Client: My target is the bacterial chemotaxis protein CheW: MQNALQTRVDETRNELIQLVSFKLEEEEYGVNVLKVREIIRMPSITRVPNTPHYVEGVINLRGKVIPIISMRKRFGLPEGENSSQTRIMVMDMEGELMGFVVDAVSEVIRISESEIQPPPAVVNSAVEQECLSGVINQTERLLFFLDLEKLITQDERRLFSGMI

My starting design is a 79-residue minibinder: QRFEFPDYPDYTPEQNELYDRILFRVHYYGVDPDDDDEETKEKIRKKLDVPVEEFDEVYRRVMEDGRERRRRRRERERQ

Computed backbone of the complex, before any changes:
Amino acid sequence: MQNALQTRVDETRNELIQLVSFKLEEEEYGVNVLKVREIIRMPSITRVPNTPHYVEGVINLRGKVIPIISMRKRFGLPEGENSSQTRIMVMDMEGELMGFVVDAVSEVIRISESEIQPPPAVVNSAVEQECLSGVINQTERLLFFLDLEKLITQDERRLFSGMI
Amino acid sequence: QRFEFPDYPDYTPEQNELYDRILFRVHYYGVDPDDDDEETKEKIRKKLDVPVEEFDEVYRRVMEDGRERRRRRRERERQ
């Protein structure tokens, strides 16, 4: 009995994860670093007709055609002008590459899984509850931990596959 | 460690893009700019699929910048 209890405590304690943090307006978000393939500057984006308004188009990244999604538009945030800090996070989304335009990419953060609090029951309309995996409250900052694979619907996956 | 994505006028656009790619991987693997090793450097180069000649100069610049950021941080903490 005591060995089983110690085993469970040890197994639940010390899982570390790494997040890439990014900003949209005044809010900070994080995604699992293992899902991020690379971070790139804003290239010329080729518009694809008959796509949702949050789809900016496609880019050619060293021979790969990648769909580009505006995170601001996807979250229903006010549109803003791009800046010198604007970046695209190229993400591995269940074996398919997708780019997400964000206001800035801030850092890689290392945290314990125990530091991730459950998402609040009431979330603002900018963050869809389906993709919100938790909240990380550090001394002077609050991050929304997201799972972007849960943000993208099956219909969107089919659309993006047809674009490339 | 916050990303600082510079735009070096003496670099081509391709070199500045490579800088960002290397910087991300340096943070991804937690590379210490004062104590990096050749095995991890080669792992990054192979992951990015870049010839040694193009990679080494930009990697050197990333690591020099990392050391400079560390020096600035240490000086602020002493004050």
């Amino acid at each position: 009995m005591q060995n089983a209890l110690q085993t469970r405590v040890d197994e639940t304690r010390n899982e570390l994860i790494q997040l890439v943090s990014f900003k949209l307006e005044e809010e900070e978000y994080g995604v699992n670093v293992l899902k991020v393939r690379e971070i790139i500057r804003m290239p010329s984006i080729t518009r694809v007709p008959n796509t949702p308004h949050y789809v900016e188009g496609v880019i050619n990244l060293r021979g790969k055609v990648i769909p580009i999604i505006s995170m601001r538009k996807r979250f229903g945030l006010p549109e803003g002008e791009n800046s010198s800090q604007t970046r695209i996070m190229v993400m591995d989304m269940e074996g398919e590459l997708m780019g997400f335009v964000v206001d800035a990419v801030s850092e890689v953060i290392r945290i314990s899984e125990s530091e991730i609090q459950p998402p609040p029951a009431v979330v603002n309309s900018a963050v869809e509850q389906e993709c919100l995996s938790g909240v990380i409250n550090q001394t002077e900052r609050l991050l929304f931990f997201l799972d972007l694979e849960k943000l993208i619907t099956q219909d969107e996956r089919r659309l993006f596959s047809g674009m490339i | 460690q916050r990303f600082e994505f510079p735009d070096y006028p003496d670099y081509t656009p391709e070199q500045n893009e490579l800088y960002d790619r290397i910087l991300f991987r340096v943070h991804y693997y937690g590379v210490d700019p004062d104590d990096d090793d050749e095995e991890t450097k080669e792992k990054i180069r192979k992951k990015l699929d870049v010839p040694v000649e193009e990679f080494d100069e930009v990697y050197r610049r990333v690591m020099e910048d990392g050391r400079e950021r560390r020096r600035r941080r240490r000086e602020r903490e002493r004050q």

Where does it sit?

Consultant: Mostly against CheW's strands. The binder's opening loop runs along target V105 to V108, and its first helix covers a hydrophobic patch including target V33, V36 and I39. Target E38, R41, R62 and R87 supply nearby charges. All structures and binding effects here are computed, and none is measured.

Client: The first variant is F3→Q + F24→E. Binder F3, in the opening loop, touches target I39 and V105 to V108, with a backbone hydrogen bond to S106. Binder F24, in helix 1, touches target V20, V33, V36, E38 and I39. If I drop this variant, do I miss a better binder?

Consultant: No, drop it; predicted binding falls sharply. No reliable bound arrangement emerges. Polar side chains probably suit these hydrophobic surfaces poorly, though I can't apportion the blame.

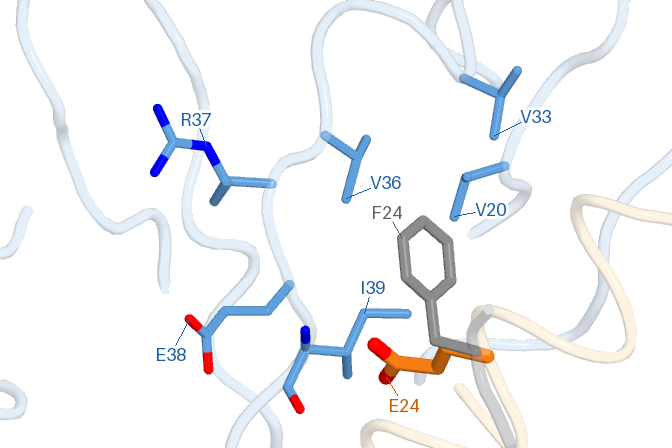
F24→E is overlaid on the earlier pose, with the old side chain gray, the new one orange and target residues, including V33, V36 and I39, blue. These views use one predicted model apiece and draw its polar contacts as dashes; the text counts only contacts that most of the models share.

Client: Binder D20, in helix 1, rests against target R41 and forms a salt bridge with it. What is your verdict on D20→H?

Consultant: Unfavourable; modelled binding goes far down. The binder's placement becomes uncertain. Histidine is bulkier and mostly neutral, so it probably forfeits the salt bridge.

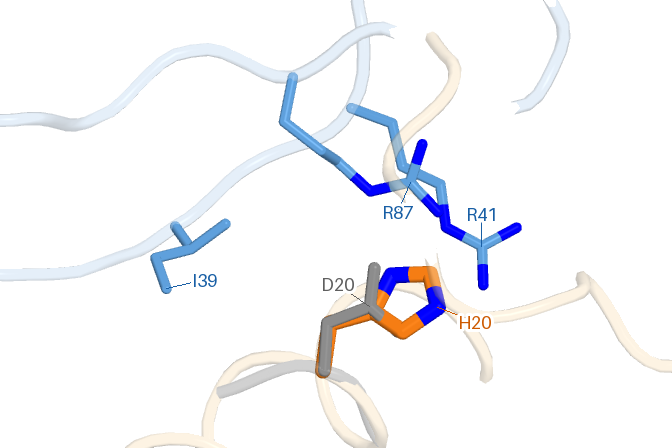
D20→H is overlaid on the earlier pose beside target I39, R41 and R87.

Client: F3→Y + D20→E alters the binder's ring against target I39 and its acid against target R41. Is that harmful or helpful to the complex?

Consultant: Very harmful, by prediction, with no dependable docking. Both replacements are conservative, which suggests a tight fit at one position or both: tyrosine adds a hydroxyl, and glutamate carries its charge one carbon farther out.

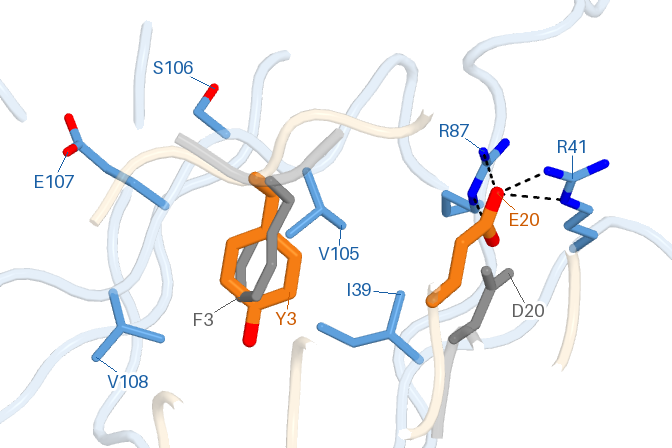
F3→Y + D20→E appears with target I39, R41, R87 and V105 to V108.

Client: Binder F24 covers the hydrophobic patch, and its neighbour R25 hydrogen-bonds to the backbone of target R37. I'm tempted to drop F24→H + R25→D from the panel. Would I miss an improvement?

Consultant: No, expected binding declines steeply. There is no trustworthy complex to inspect. A smaller, more polar ring may cover the patch badly, and aspartate may repel target E38, but the effects aren't separated.

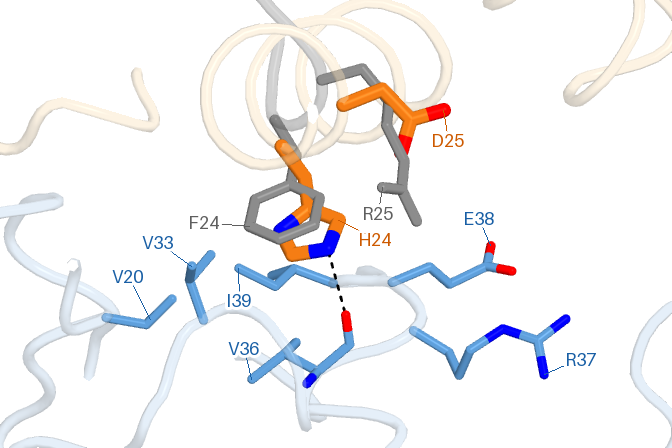
F24→H + R25→D appears with target V20, V33 and V36 to I39.

Client: Binder F5, in the opening loop, leans on target R87. Binder R21, in helix 1, pairs with target E38 and touches the like-charged R62. How do you judge F5→H + R21→S?

Consultant: Unfavourably; computed binding drops a long way, and the binder finds no convincing position. Serine can't preserve the salt bridge, which may matter, though the altered ring could contribute too.

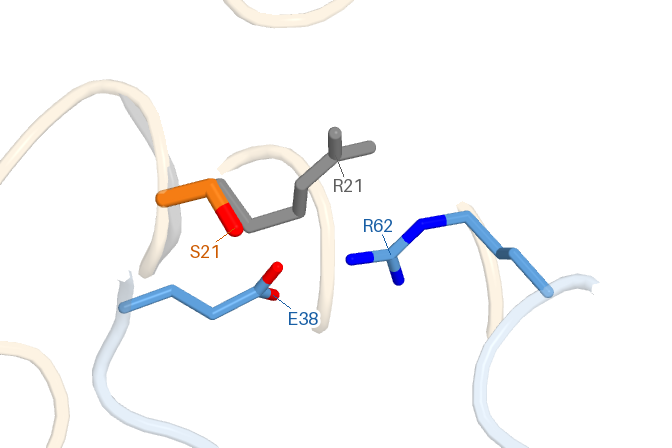
R21→S is overlaid on the earlier pose near target E38 and R62.

Client: The backbone of binder P6, in the opening loop, hydrogen-bonds to target R41. Does P6→A harm or help?

Consultant: It harms predicted binding. Alanine keeps that bond, so the contacts don't explain the loss. Perhaps proline's rigidity holds the loop in shape.

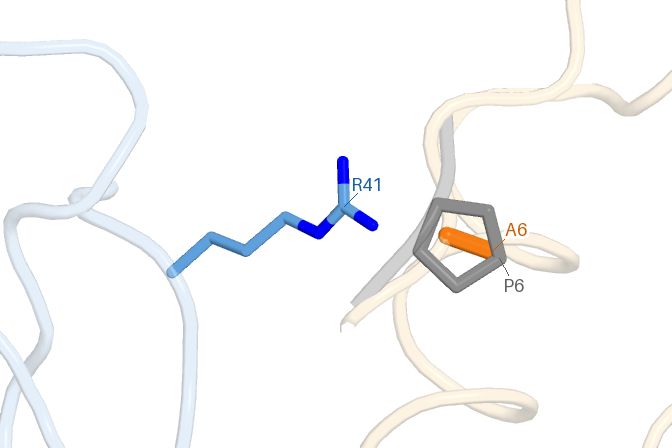
P6→A is shown beside target R41.

Client: Next along that loop, binder D7 forms a salt bridge with target R41. Would leaving out D7→A cost me a better binder?

Consultant: No, leave it out; it is predicted to bind far worse. Its docking is unresolved. Losing an acid beside target R41 plausibly loosens the loop. The starting design remains the incumbent.

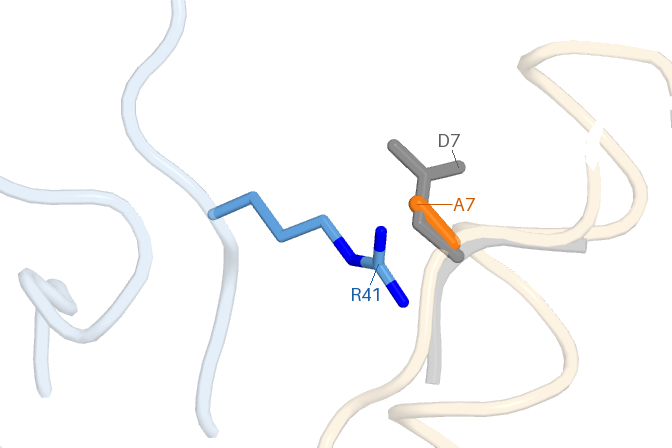
D7→A is shown beside target R41.

Client: In helix 1, binder R25 bonds to the backbone of target R37, and binder H27 touches target V108. What verdict would you give R25→Y + H27→F?

Consultant: Favourable; predicted binding goes up, and this becomes the incumbent. Both new residues keep those contacts. Binder Q1 gains a backbone-to-backbone hydrogen bond with target V108, while binder F24 loses touch with target E38. Phenylalanine may suit the nonpolar valine better than histidine does, but either replacement could be responsible.

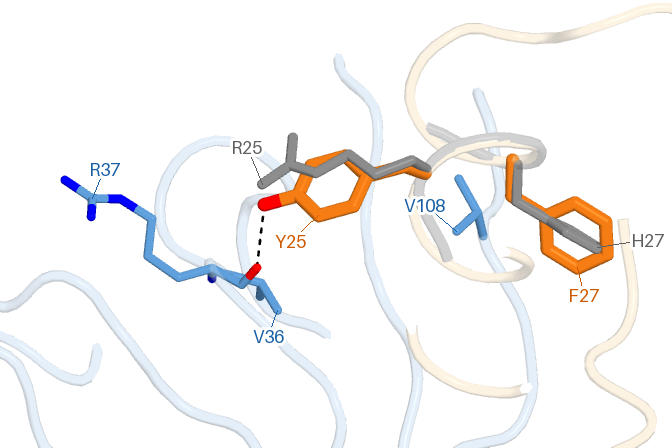
R25→Y + H27→F appears with target V36, R37 and V108.

Client: Binder E17, in helix 1, only grazes target R41. Is E17→N harmful or helpful?

Consultant: Helpful, in the modelled complex, so it joins the incumbent. N17 lies against target I40 and hydrogen-bonds to the backbone of target R41, while binder D20 gains packing against that arginine. The shorter amide, which can donate a hydrogen bond as well as accept one, seems to fit where the acid finds little to hold.

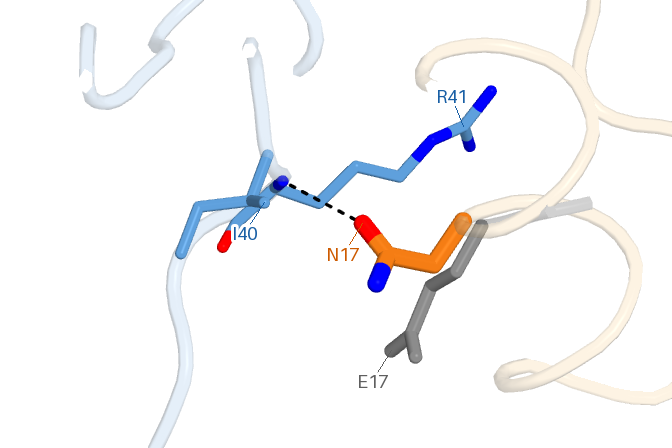
E17→N is shown with target I40 and R41.

Client: Neither binder P13, in helix 1, nor K47, in helix 2, has a lasting contact with CheW. I'm tempted to drop P13→D + K47→E. Would I miss a better binder?

Consultant: Yes, keep it; predicted binding improves, and both replacements carry forward. D13 still makes no consistent contact and E47 merely brushes target R37, but binder L48 now rests on target E38. Added negative charge may suit this arginine-rich site, although the contacts don't establish why or which replacement helps.

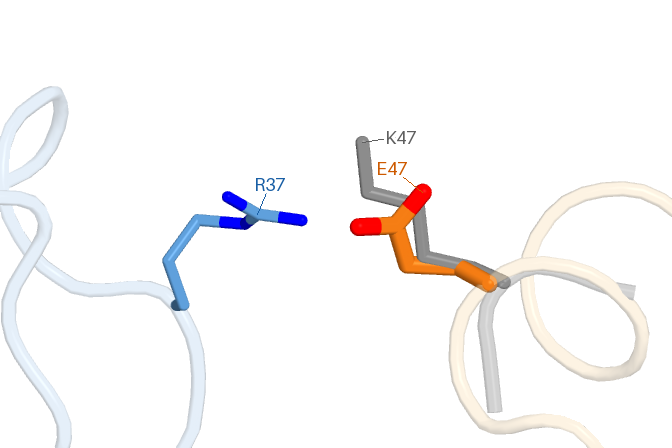
K47→E is shown near target R37.

Client: Binder F24 now touches target V33, V36 and I39, while binder D36, in a loop, has no regular target partner. Your verdict on F24→L + D36→E?

Consultant: Unfavourable; computed binding goes down. L24 touches target E38 and I39 but loses both valines, and E36 remains unengaged. Among other shifts, binder Y28 gains contacts with target L5 and Q18, while binder R21 leaves target I40 and binder L48 leaves target E38. Leucine probably covers the patch less fully, though its effect isn't isolated.

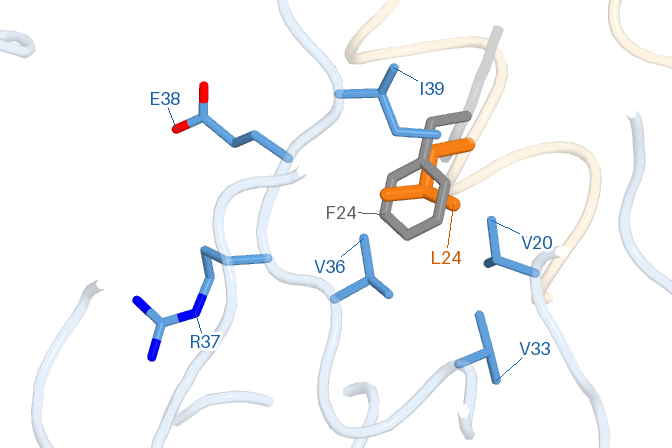
F24→L appears with target V20, V33 and V36 to I39.

Client: Binder N16, in helix 1, hydrogen-bonds through its backbone to target R41. Does N16→Q hurt or help the complex?

Consultant: It is predicted to hurt badly. Q16 lies against target R41 without that bond. Binder F5 also loses target I39, and binder L48 loses target E38. The extra carbon may nudge the helix enough to disturb distant contacts.

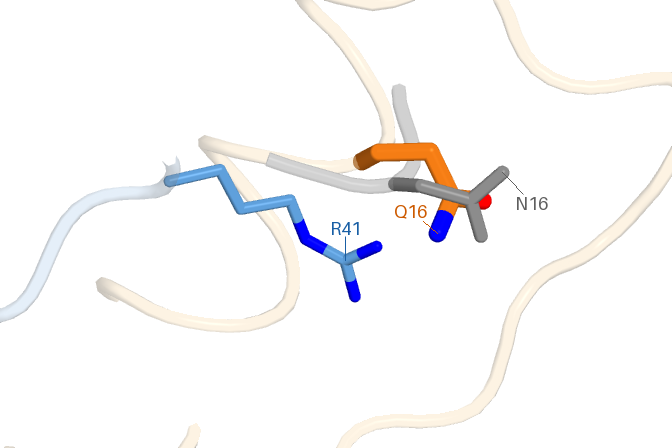
N16→Q is shown beside target R41.

Client: Binder L48, in helix 2, touches target E38, and its backbone hydrogen-bonds to target R62. If I drop L48→I, am I overlooking an improvement?

Consultant: No, drop it; expected binding is much weaker. I48 holds neither contact, and binder R21 loses target I40, though binder N16 gains packing on target R41. Isoleucine branches closer to the backbone, which probably spoils the fit despite its similar hydrophobicity.

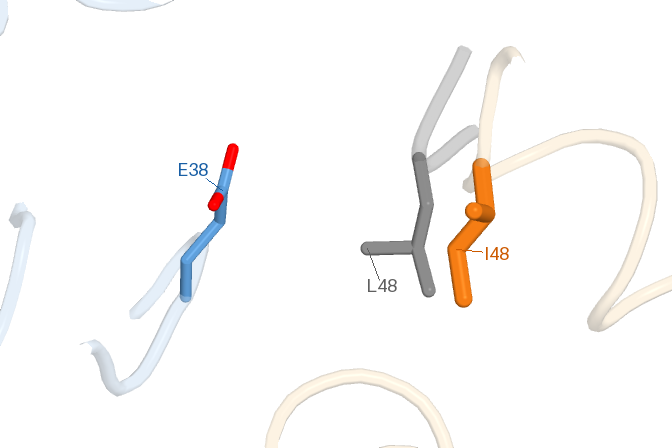
L48→I is shown beside target E38.

Client: Binder R21 pairs with target E38, touches I40 and sits near R62. Binder F27 rests on target V108. What is the verdict on R21→L + F27→M?

Consultant: Unfavourable; modelled binding falls heavily, leaving no credible bound structure. Leucine removes the salt bridge, and methionine trades a rigid ring for a flexible chain. From this pair alone, either could be the cause.

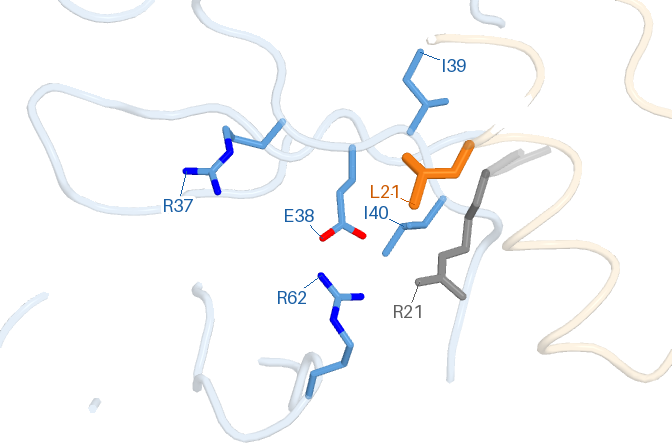
R21→L, from the paired variant, appears with target R37 to I40 and R62.

Client: And R21→L alone, changing the partner of target E38 while binder F27 stays? Harmful or helpful?

Consultant: Very harmful to predicted binding, again without a reliable placement. This replacement is therefore enough to do the damage, and methionine's effect remains unknown. The salt bridge probably outweighs any repulsion from target R62, which also fits the earlier serine variant.

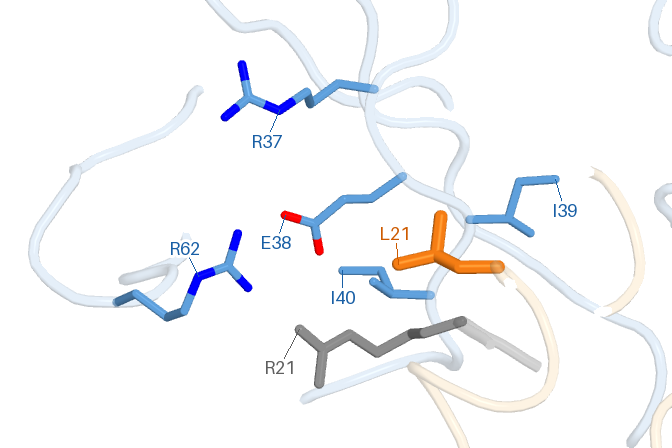
R21→L alone appears with target R37 to I40 and R62.

Client: Which design comes out best overall?

Consultant: The incumbent, carrying P13→D + E17→N + R25→Y + H27→F + K47→E. It has a confidently modelled interface and is predicted to bind far better than the starting design.

Its sequence is: QRFEFPDYPDYTDEQNNLYDRILFYVFYYGVDPDDDDEETKEKIRKELDVPVEEFDEVYRRVMEDGRERRRRRRERERQ

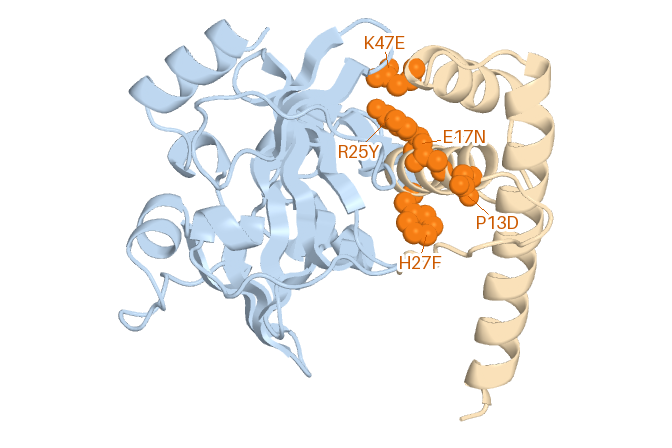
The whole final complex shows CheW in pale blue and the binder in pale orange, with side chains that differ from the start as orange spheres.

Client: So what does CheW want from a binder?

Consultant: The predictions favour aromatic cover for its hydrophobic surface: binder F3 on target I39 and V105 to V108, binder F24 on target V33, V36 and I39, and binder F27 on target V108. The evidence for F27 comes jointly with binder Y25, which bonds to the backbone of target R37.

They also favour closely fitted polar partners. Around target R41, that means aspartates at binder positions 7 and 20, short amides at 16 and 17, and proline at 6. Target E38 is best served by binder R21 for charge and L48 for shape. Acids at binder positions 13 and 47 are favoured as a pair.

They argue against removing the charges at binder positions 7, 20 and 21, or putting polar side chains on the hydrophobic patch. Similar residues aren't automatically safe either: N16→Q and L48→I each bring a large predicted loss.